Target, an AraC family transcriptional regulator from Desulfosporosinus sp. I2 (possibly a single domain of it): MSKYSLIRQFENSLGLSPHQYIINLRVNYAKNLLKGNKSISEIAVESAFYDQSHFIKCFKEYTGVTPKKYKN

Starting antibody Fv: VH: EVQLVESGGGLVQPGGSLRLSCAASGFSISDSAMHWVRQAPGKGLEWVASILDDPPDRSYADSVKGRFTISADTSKNTAYLQMNSLRAEDTAVYYCARGREDDSKGFYVFGYWGQGTLVTVSS VL: DIQMTQSPSSLSASVGDRVTITCRASQSLNNWEAWYQQKPGKAPKLLIYSDDKRQSGVPSRFSGSRSGTDFTLTISSLQPEDFATYYCQQSNPLRLLSTFGQGTKVEIK

Predicted starting complex, target first:
């Protein structure tokens, strides 16, 4: 087993793939923006989501609630 | 053993199209960020495009946005760069690269590189 | 939008010299910097990632550091195999974007 395979197994044991890591970064960035007055569509774009629908889906999957519900 | 092999380069006229392939072995591209970086003759490195697959998350340099499309076929373990509306300034050696994968922050760092394939855009 | 200014564009040095190459970014990003070495006709090779971490197999004479938006690659004692072109890279993982510096050619004096 190469050392790169061993390091990859270590990253997988932490439960985050590269894709999951980037989504986690984006959702956490969005949480901070939701404390302000920006619209949901603005937050989706500023958090680097493709569109509002993708943002809402990912946010709900990560946090358990929609961005609108989280804000309230 | 991680290996990346580019193919599909060649001579093409301005306004033409070309598709580059990056065949990967020793890892699954579904688990990695894949990147294209180009280098014009005698010039520096220029990042071109990146993809994380499933669902696809793609990004492009401003110089190629709207003209180039990065994609991946996990069943063939191959990444692609579709280049349309080619210009003389697109002439370069095109490298594919993979993220480092040593930690969760390693996908943005180009740890593995192919040998490059030359694209020449000329009349 | 990240701008990278790498300096110097070239330098001449002798074996045994200490060599320092600097990249300045237009804005500060946490530990998202890397350095690459490229020899003629070859693909680039990763040297330093996360500002100061050495890639496996890279000699200890290579080191990286950061002060604010200034990122530095140091070669403590230049060896014959170190004559090459060096590039810095900054990335924005949030947006999956990358930018390279213009490069520094290290030549034999």
């Amino acid at each position: 087993m190469s050392k790169y395979s061993l390091i990859r197994q270590f990253e997988n044991s932490l439960g985050l793939s590269p894709h999951q890591y980037i989504i986690n970064l984006r959702v956490n960035y969005a949480k901070n923006l939701l404390k302000g007055n920006k619209s949901i569509s603005e937050i989706a774009v500023e958090s680097a989501f493709y569109d509002q629908s993708h943002f809402i889906k990912c946010f709900k999957e990560y946090t358990g609630v929609t961005p609108k519900k989280y804000k309230n | 053993e991680v290996q990346l092999v580019e193919s599909g380069g060649g001579l093409v006229q301005p306004g033409g199209s070309l598709r580059l392939s990056c065949a990967a072995s020793g890892f699954s591209i579904s688990d990695s960020a894949m990147h294209w970086v180009r280098q014009a003759p005698g010039k520096g490195l220029e990042w071109v495009a990146s993809i994380l697959d499933d669902p696809p998350d793609r990004s492009y340099a401003d110089s190629v946005k709207g003209r180039f499309t990065i994609s991946a076929d996990t069943s063939k373990n191959t990444a692609y760069l579709q280049m349309n509306s080619l210009r003389a300034e697109d002439t370069a050696v095109y490298y594919c690269a993979r993220g480092r994968e040593d930690d969760s922050k390693g996908f943005y760092v180009f740890g593995y590189w192919g040998q490059g394939t030359l694209v020449t855009v000329s009349s | 939008d990240i701008q990278m200014t790498q300096s110097p564009s070239s330098l001449s040095a002798s074996v045994g010299d200490r060599v320092t190459i600097t990249c300045r970014a237009s804005q500060s990003l946490n530990n998202w910097e890397a350095w690459y070495q490229q020899k003629p006709g070859k693909a680039p090779k990763l040297l330093i990632y996360s500002d100061d971490k050495r890639q496996s197999g890279v000699p200890s004479r290579f080191s990286g550091s950061r002060s604010g938006t200034d990122f530095t690659l140091t070669i403590s004692s230049l060896q014959p195999e170190d004559f090459a072109t060096y590039y810095c890279q900054q990335s924005n993982p949030l947006r999956l974007l990358s930018t390279f510096g213009q490069g520094t050619k290290v030549e034999i004096k």

The site was mostly helical, with Pro18, Tyr21, Ile22, Leu25 and Tyr29 offering rings and nonpolar side chains beside the polar His19 and Arg26. The heavy chain covered the Pro18 end, while CDR-L3 lay across Leu25, Arg26 and Tyr29 and reached Glu46 and the loop residue Ala48. Binder residues carry H: or L: for heavy or light chain, and unprefixed residues belong to the target. Numbering runs sequentially along each chain, not by an antibody scheme.

All structures and outcomes here were predicted by a model, and none was verified by measurement. Each step was built on the best design so far, which I'll call the parent sequence.

Step 1 combined H:S104Y, H:Y112R and L:L96W. H:Ser104 had rested against Tyr21, L:Leu96 had grazed Ile22 and Arg26, and H:Tyr112 had no steady contact. Relative to the parent sequence, these mutations made the predicted interaction weaker. The model could not place the variant reliably; two large rings at the interface may have crowded it.

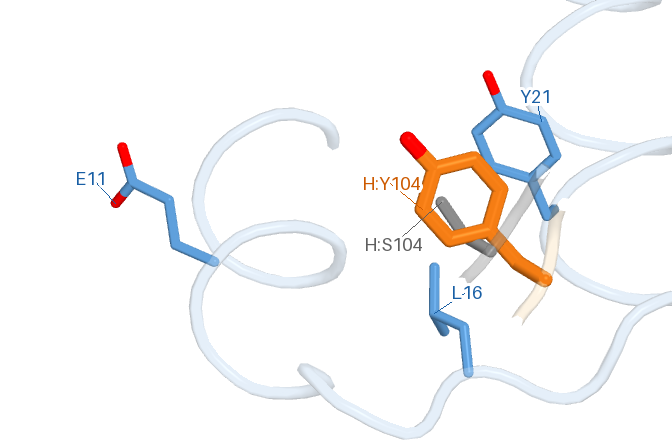
H:S104Y near target Glu11, Leu16 and Tyr21, with the old side chain gray, the new one orange and target residues blue. Only one of the repeated predictions is pictured each time, with dashes for its possible hydrogen bonds; the text follows the consensus of the predictions, so the two can differ.

Step 2 paired H:L52I with H:G106Y. H:Leu52 in CDR-H2 had packed against Pro18, His19 and Ile22, while H:Gly106 made no lasting contact. Under this pair, the predicted affinity moved upward, and both were carried forward. H:Ile52 kept the same partners and H:Tyr106 found none, but the pose shifted and H:Ser104 traded Tyr21 for Pro18. The gain may have come from that reseating, though neither mutation was tested alone.

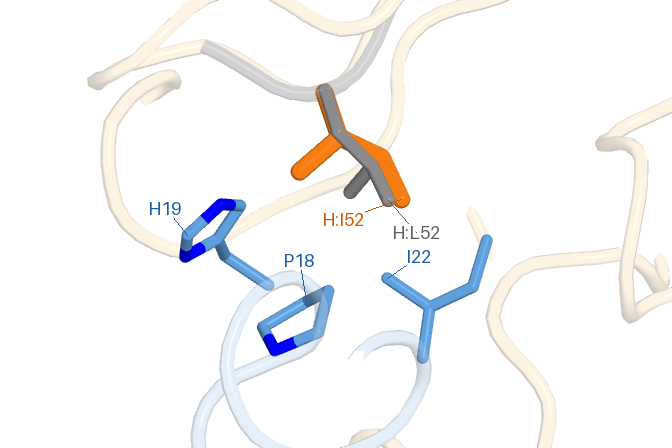
H:L52I beside target Pro18, His19 and Ile22.

Step 3 brought L:L29V, L:P93F and L:L96F. In CDR-L3, L:Pro93 had sat against Leu25 and L:Leu96 had brushed Ile22; L:Leu29 had no regular partner. With these in place, the binder was predicted to underperform the parent sequence. No dependable pose emerged. Phenylalanine suits a nonpolar patch in principle, but two in one loop may have been too bulky.

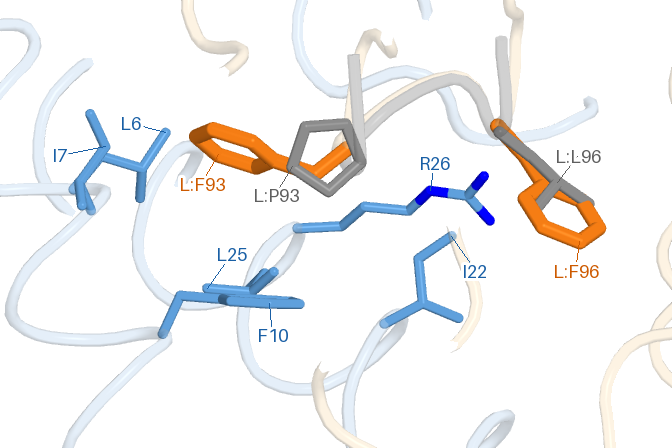
L:P93F and L:L96F with target residues including Ile22, Leu25 and Arg26.

Step 4 made H:D54E, H:D57G, H:S104Q and L:S50V. H:Asp54 had skimmed His19, H:Asp57 had formed a salt bridge with Arg26, and L:Ser50 had no stable contact. H:Ser104 had hydrogen-bonded to the Leu16 backbone and packed against Ser17 and Pro18. Here's the deal with this variant: it was predicted to bind worse. Its placement was uncertain, but glycine cannot form a salt bridge, and glutamine may have been too long for the serine's niche.

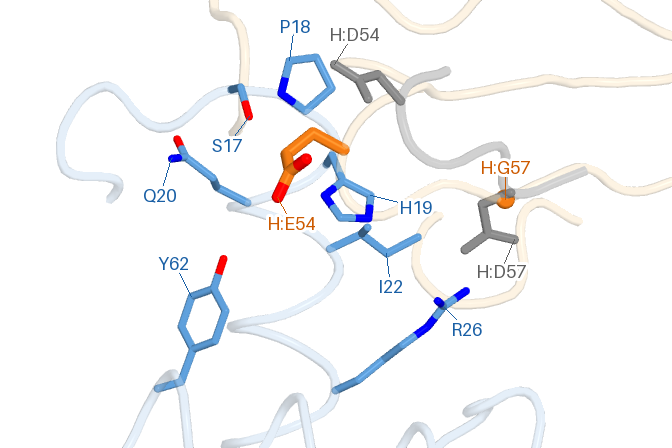
H:D57G and H:D54E with target residues including His19, Ile22 and Arg26.

Step 5 introduced H:P55L, H:S104Y and L:L94W. H:Pro55 had leaned on His19, and H:Ser104 had lain along Leu16 to Pro18. L:Leu94 had packed against Leu25, Arg26 and Tyr29, its backbone hydrogen-bonding to Arg26. The computed verdict was a binder likely far looser than the parent sequence, with no trustworthy pose. Tryptophan may have overfilled the leucine's space, although the other mutations also altered contact residues.

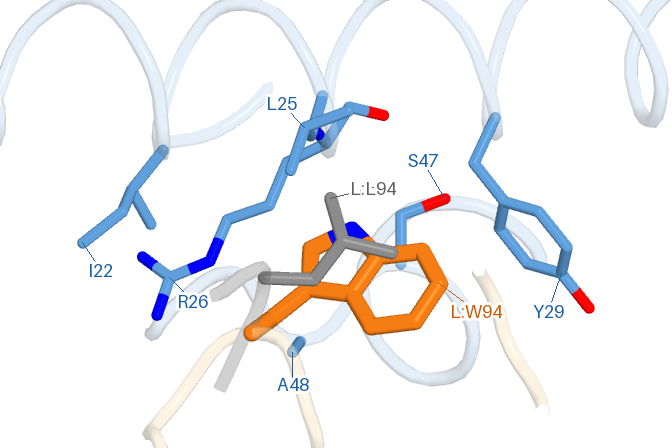
L:L94W near target Leu25, Arg26 and Tyr29.

Step 6 stayed in the light chain with L:S28A, L:N30W and L:L94Y. Only L:Leu94 had held steady contacts, with Leu25, Arg26 and Tyr29. So, this variant versus the parent sequence: it was predicted to bind much more weakly. The model settled on no convincing complex. A poorly fitting ring in place of L:Leu94 was again the natural suspect, though the added tryptophan could have contributed.

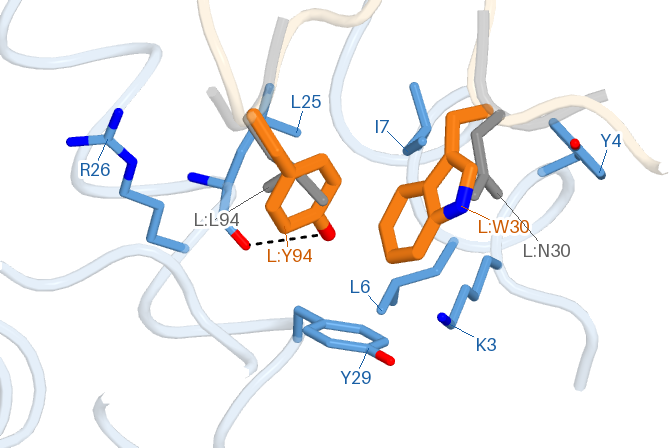
L:L94Y and L:N30W with target residues including Leu25, Arg26 and Tyr29.

Step 7 combined H:D54L, H:K105S, L:S28A and L:P93R. H:Lys105 had lain against Tyr21, L:Pro93 against Leu25 and H:Asp54 lightly against His19, while L:Ser28 had no fixed partner. Compared with the parent sequence, the set made the modelled interaction far weaker and left the pose unresolved. Serine lacks lysine's long stalk for covering a ring, and arginine is a poor chemical match for Leu25, so either could have hurt.

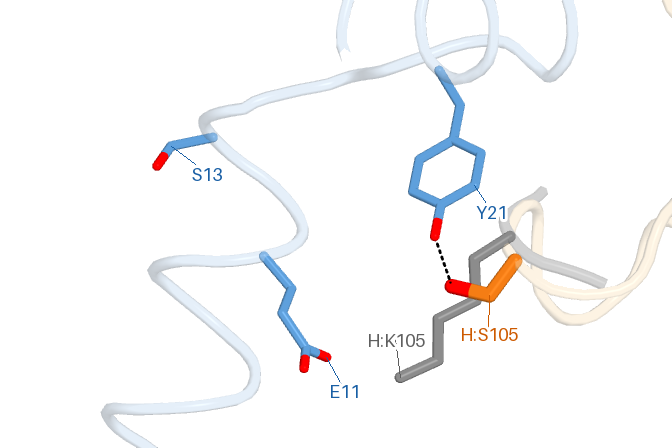
H:K105S near target Glu11, Ser13 and Tyr21.

Step 8 tried H:D54F, L:P93F and L:L94N. H:Asp54 had only just reached His19, while L:Pro93 and L:Leu94 had shared Leu25, the leucine also engaging Arg26 and Tyr29. Under these mutations, the expected affinity moved sharply downward. No reliable contacts could be read. Asparagine is close to leucine in size but polar, so it plausibly served this nonpolar surface badly.

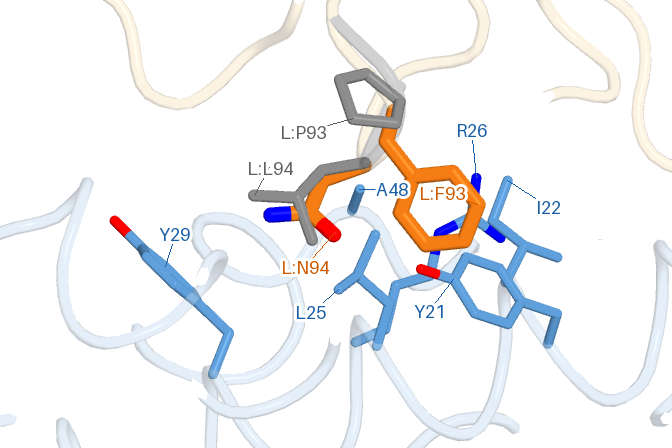
L:L94N and L:P93F with target residues including Leu25, Arg26 and Tyr29.

Step 9 made H:I52V, H:S104R and L:L94S. H:Ile52 had covered Pro18, His19 and Ile22, H:Ser104 had adjoined Leu16 to Pro18, and L:Leu94 had spanned Leu25, Arg26 and Tyr29. With all three in place, the binder was predicted to fall far short of the parent sequence. The model could not position it with confidence. Two nonpolar contact residues had shrunk and a small one had grown, probably spoiling the fit.

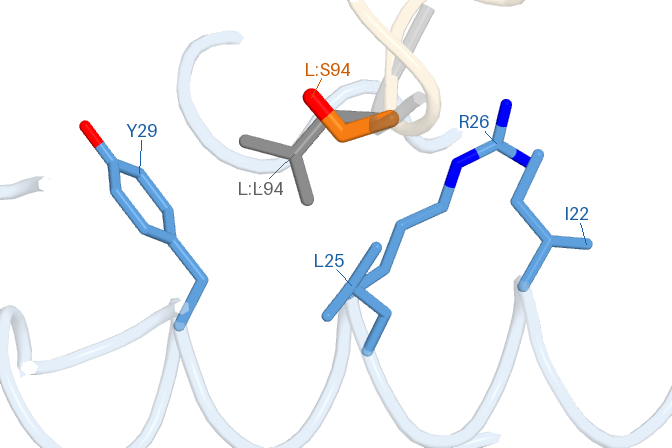
L:L94S beside target Ile22, Leu25, Arg26 and Tyr29.

Step 10 brought H:D31N, H:S32A and H:F107H. The two CDR-H1 residues had grazed Pro18, and H:Phe107 in CDR-H3 had packed against Tyr21 and Ile22. As for this variant, it was predicted to bind the target worse. H:Asn31 and H:Ala32 still grazed Pro18, and H:His107 now packed there instead of on Tyr21 and Ile22. H:Ser104 lost Pro18, while H:Lys105 gained Glu11, L:Asn31 gained Arg8 and L:Leu96 gained Ile22. These additions apparently did not make up for a smaller, more polar ring.

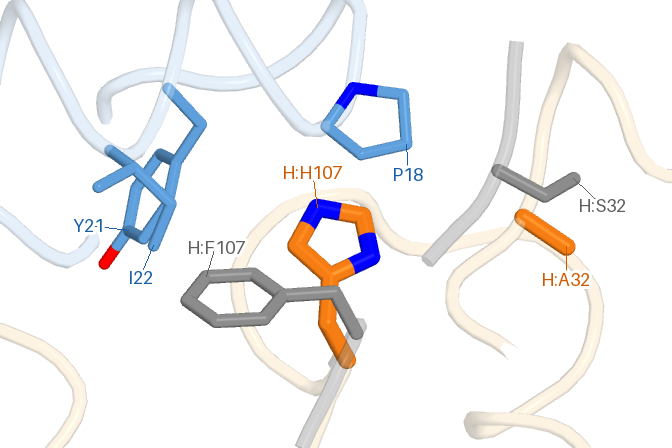
H:F107H and H:S32A near target Pro18, Tyr21 and Ile22.

Step 11 paired L:S28Q in CDR-L1 with L:D51E in CDR-L2, neither old residue having touched the target consistently. The prediction put the binder about on par with the parent sequence, which was retained. The new side chains made no steady contact either, presumably why so little changed.

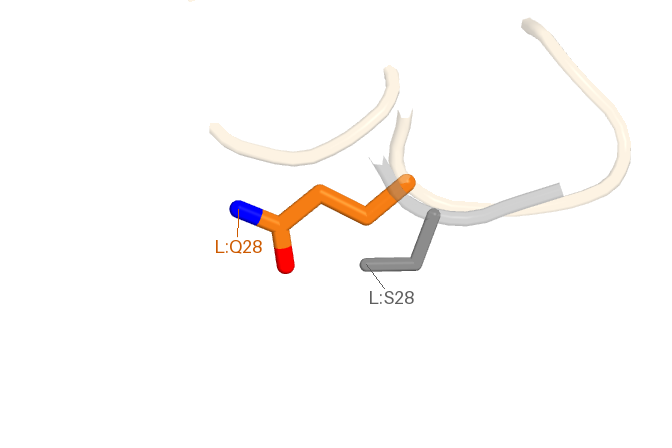
L:S28Q, with no target residue close enough to be drawn.

Step 12 combined H:K105E, H:F107Y, L:L29I and L:R95F. H:Lys105 and H:Phe107 had both met Tyr21, the latter also Ile22. L:Arg95 had hydrogen-bonded to the Val45 backbone and packed against Ala48, and L:Leu29 had no steady partner. Set against the parent sequence, the variant was predicted to bind far more weakly. No credible pose was found. Phenylalanine has no side-chain hydrogen-bond donor, but the charge reversal and the added hydroxyl were also possible causes.

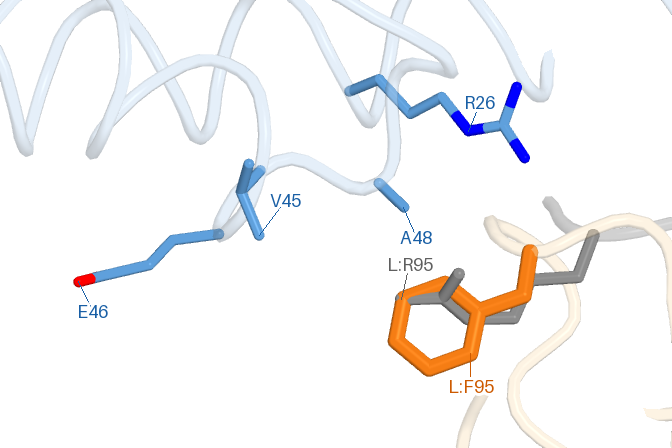
L:R95F near target Arg26, Val45, Glu46 and Ala48.

Step 13 introduced H:D57E, L:L94F and L:R95P. H:Asp57 had paired with Arg26, L:Leu94 had held Leu25, Arg26 and Tyr29, and L:Arg95 had reached Val45 and Ala48. Relative to the parent sequence, the predicted interaction became much weaker, and the placement was unreliable. Glutamate preserved the charge, so I would look first at CDR-L3, where a ring replaced the leucine and proline restricted the backbone.

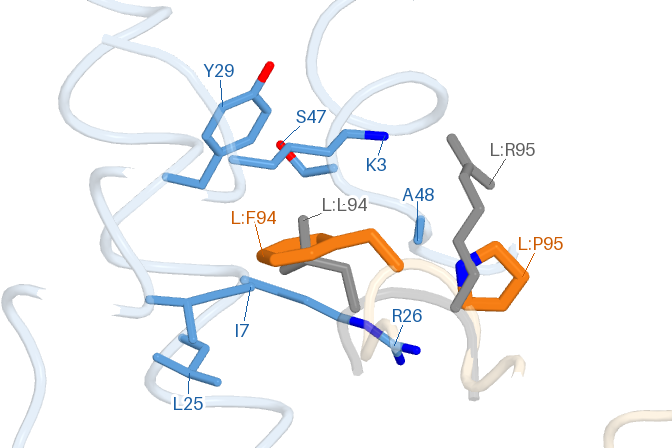
L:L94F and L:R95P with target residues including Leu25, Arg26, Tyr29 and Ala48.

Step 14 paired H:D57W with L:L29Q. H:Asp57 had supplied the salt bridge to Arg26, whereas L:Leu29 had made no persistent contact. Under this pair, the computed affinity moved downward. The pose was in doubt, but losing the acid was a plausible cause, as was disturbing CDR-L1 with a polar residue.

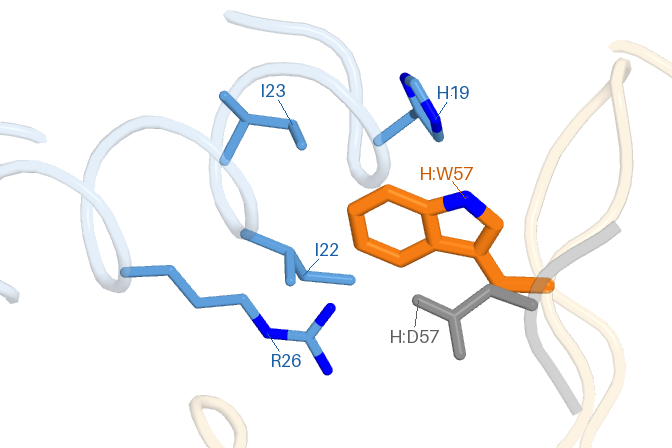
H:D57W near target His19, Ile22, Ile23 and Arg26.

Step 15 made H:A33F, H:D103G, H:S104G and L:N31S. H:Ala33 had just brushed Pro18, and H:Ser104 had bonded to the Leu16 backbone while touching Ser17 and Pro18. H:Asp103 and L:Asn31 had no steady contacts. With these in place, the binder was predicted to outbind the parent sequence, and all four were kept.

H:Phe33 packed against Pro18 and Ile22, both glycines made backbone-to-backbone hydrogen bonds with Leu16, and L:Ser31 remained without a partner. In the shifted pose, H:Pro55 gained a backbone hydrogen bond to His19, L:Trp32 packed on Tyr21 and L:Leu96 on Ile22, while L:Arg95 lost Val45 and Ala48. The ring probably filled spare room and the glycines may have let CDR-H3 approach more closely, but their contributions could not be separated.

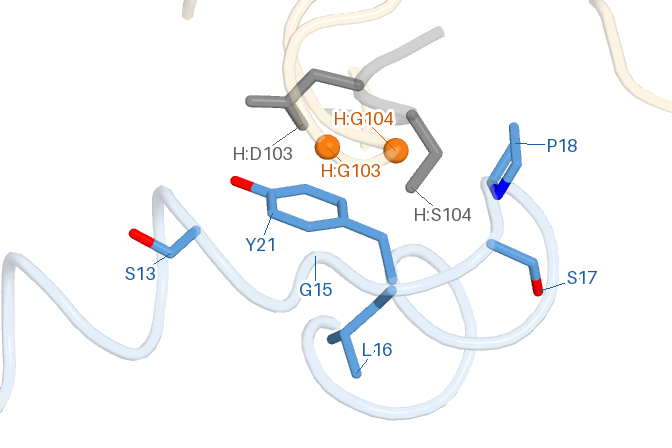
H:S104G and H:D103G with target residues including Leu16, Ser17 and Pro18.

Step 16 brought H:K105E, L:L29I and L:W32E. H:Lys105 and L:Trp32 had both packed against Tyr21, and L:Leu29 still lacked a partner. The story with this variant was that predicted binding got far worse. The model offered no firm pose. Placing two acids around the same aromatic ring may have been too costly, though that did not implicate either one alone.

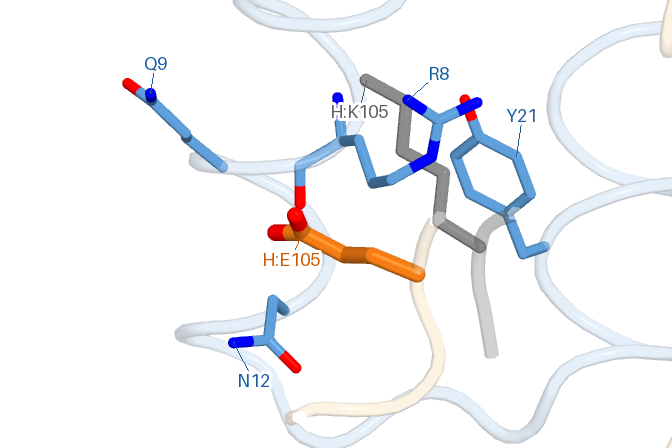
H:K105E near target Arg8, Gln9, Asn12 and Tyr21.

Step 17 combined H:D57E, L:W32E and L:P93L. H:Asp57 by then only grazed Arg26, L:Trp32 lay against Tyr21, and L:Pro93 against Leu25. The model called this binder likely far tighter than the parent sequence, and all three mutations were carried forward.

H:Glu57 formed a salt bridge with Arg26 and a hydrogen bond with His19, L:Leu93 packed against Leu25, and L:Glu32 had no steady contact. The pose shifted, returning L:Arg95 to Val45 and Ala48, while H:Gly104 lost its Leu16 bond, H:Lys105 left Tyr21 and H:Phe107 left Ile22. Glutamate's extra reach and leucine's nonpolar bulk plausibly helped. H:D57E and L:W32E had each appeared in a losing variant, so their effects probably depended on the accompanying residues.

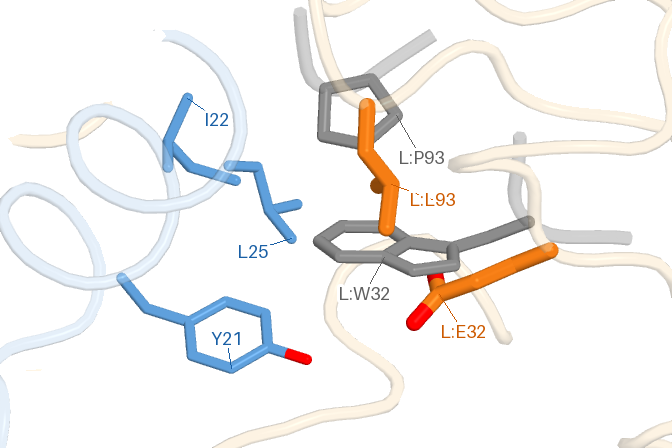
L:P93L and L:W32E near target Tyr21, Ile22 and Leu25.

Step 18 paired H:P55G with L:R95F. H:Pro55 had packed against His19 and hydrogen-bonded to it through its backbone, while L:Arg95 had bonded to the Val45 backbone and touched Ala48. So, versus the parent sequence, this variant was predicted to bind more weakly. The pose moved, H:Gly55 made no steady contact, and H:Glu57 packed against His19 instead of hydrogen-bonding to it. L:Phe95 packed against Glu46 and Ala48, which apparently did not compensate for the lost hydrogen bonds.

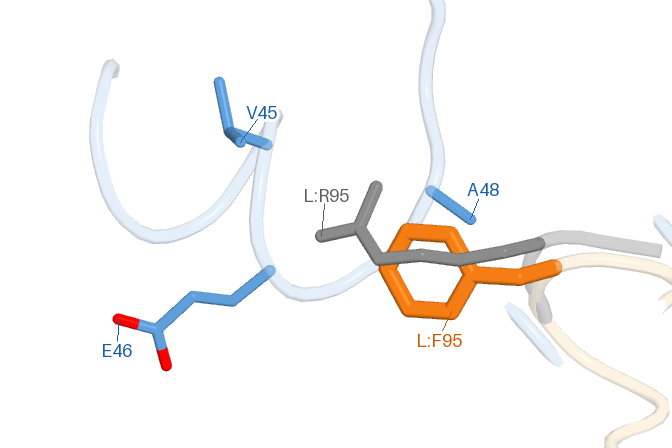
L:R95F beside target Val45, Glu46 and Ala48.

The best design overall came from step 17 and carried the mutations of steps 2, 15 and 17. It had a confidently modelled interface and was predicted to bind far better than the starting antibody.

Its sequence: VH: EVQLVESGGGLVQPGGSLRLSCAASGFSISDSFMHWVRQAPGKGLEWVASIIDDPPERSYADSVKGRFTISADTSKNTAYLQMNSLRAEDTAVYYCARGREDGGKYFYVFGYWGQGTLVTVSS VL: DIQMTQSPSSLSASVGDRVTITCRASQSLNSEEAWYQQKPGKAPKLLIYSDDKRQSGVPSRFSGSRSGTDFTLTISSLQPEDFATYYCQQSNLLRLLSTFGQGTKVEIK

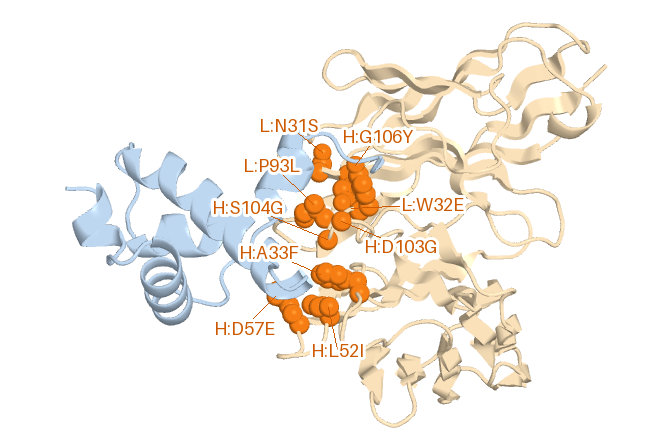
The whole final complex, with the target pale blue, the binder pale orange and side chains that differ from the start as orange spheres.

For this target, the predictions favored nonpolar cover over the helical face: H:Phe33 on Pro18 and Ile22, H:Ile52 on Pro18 and His19, and H:Phe107 on Pro18 and Tyr21. CDR-L3 contributed leucines, with L:Leu93 on Leu25, L:Leu96 on Ile22, and L:Leu94 across Leu25, Arg26 and Tyr29 while its backbone bonded to Arg26. Every variant that replaced L:Leu94, whether with an aromatic or a polar residue, was predicted to bind far worse, although each carried other mutations too.

Around that core, the predictions favored a long acid, H:Glu57, for Arg26 and His19, along with H:Pro55 against His19 and a long hydrogen-bond donor, L:Arg95, for the Val45 backbone. They also favored a minimal residue at H:104, where glycine ended up bonding to Asn12 through its backbone. With the same caution about grouped mutations, they argued against larger side chains at H:104, aromatics at L:93 through L:96, losing the acid at H:57, and replacing H:Lys105 or H:Phe107.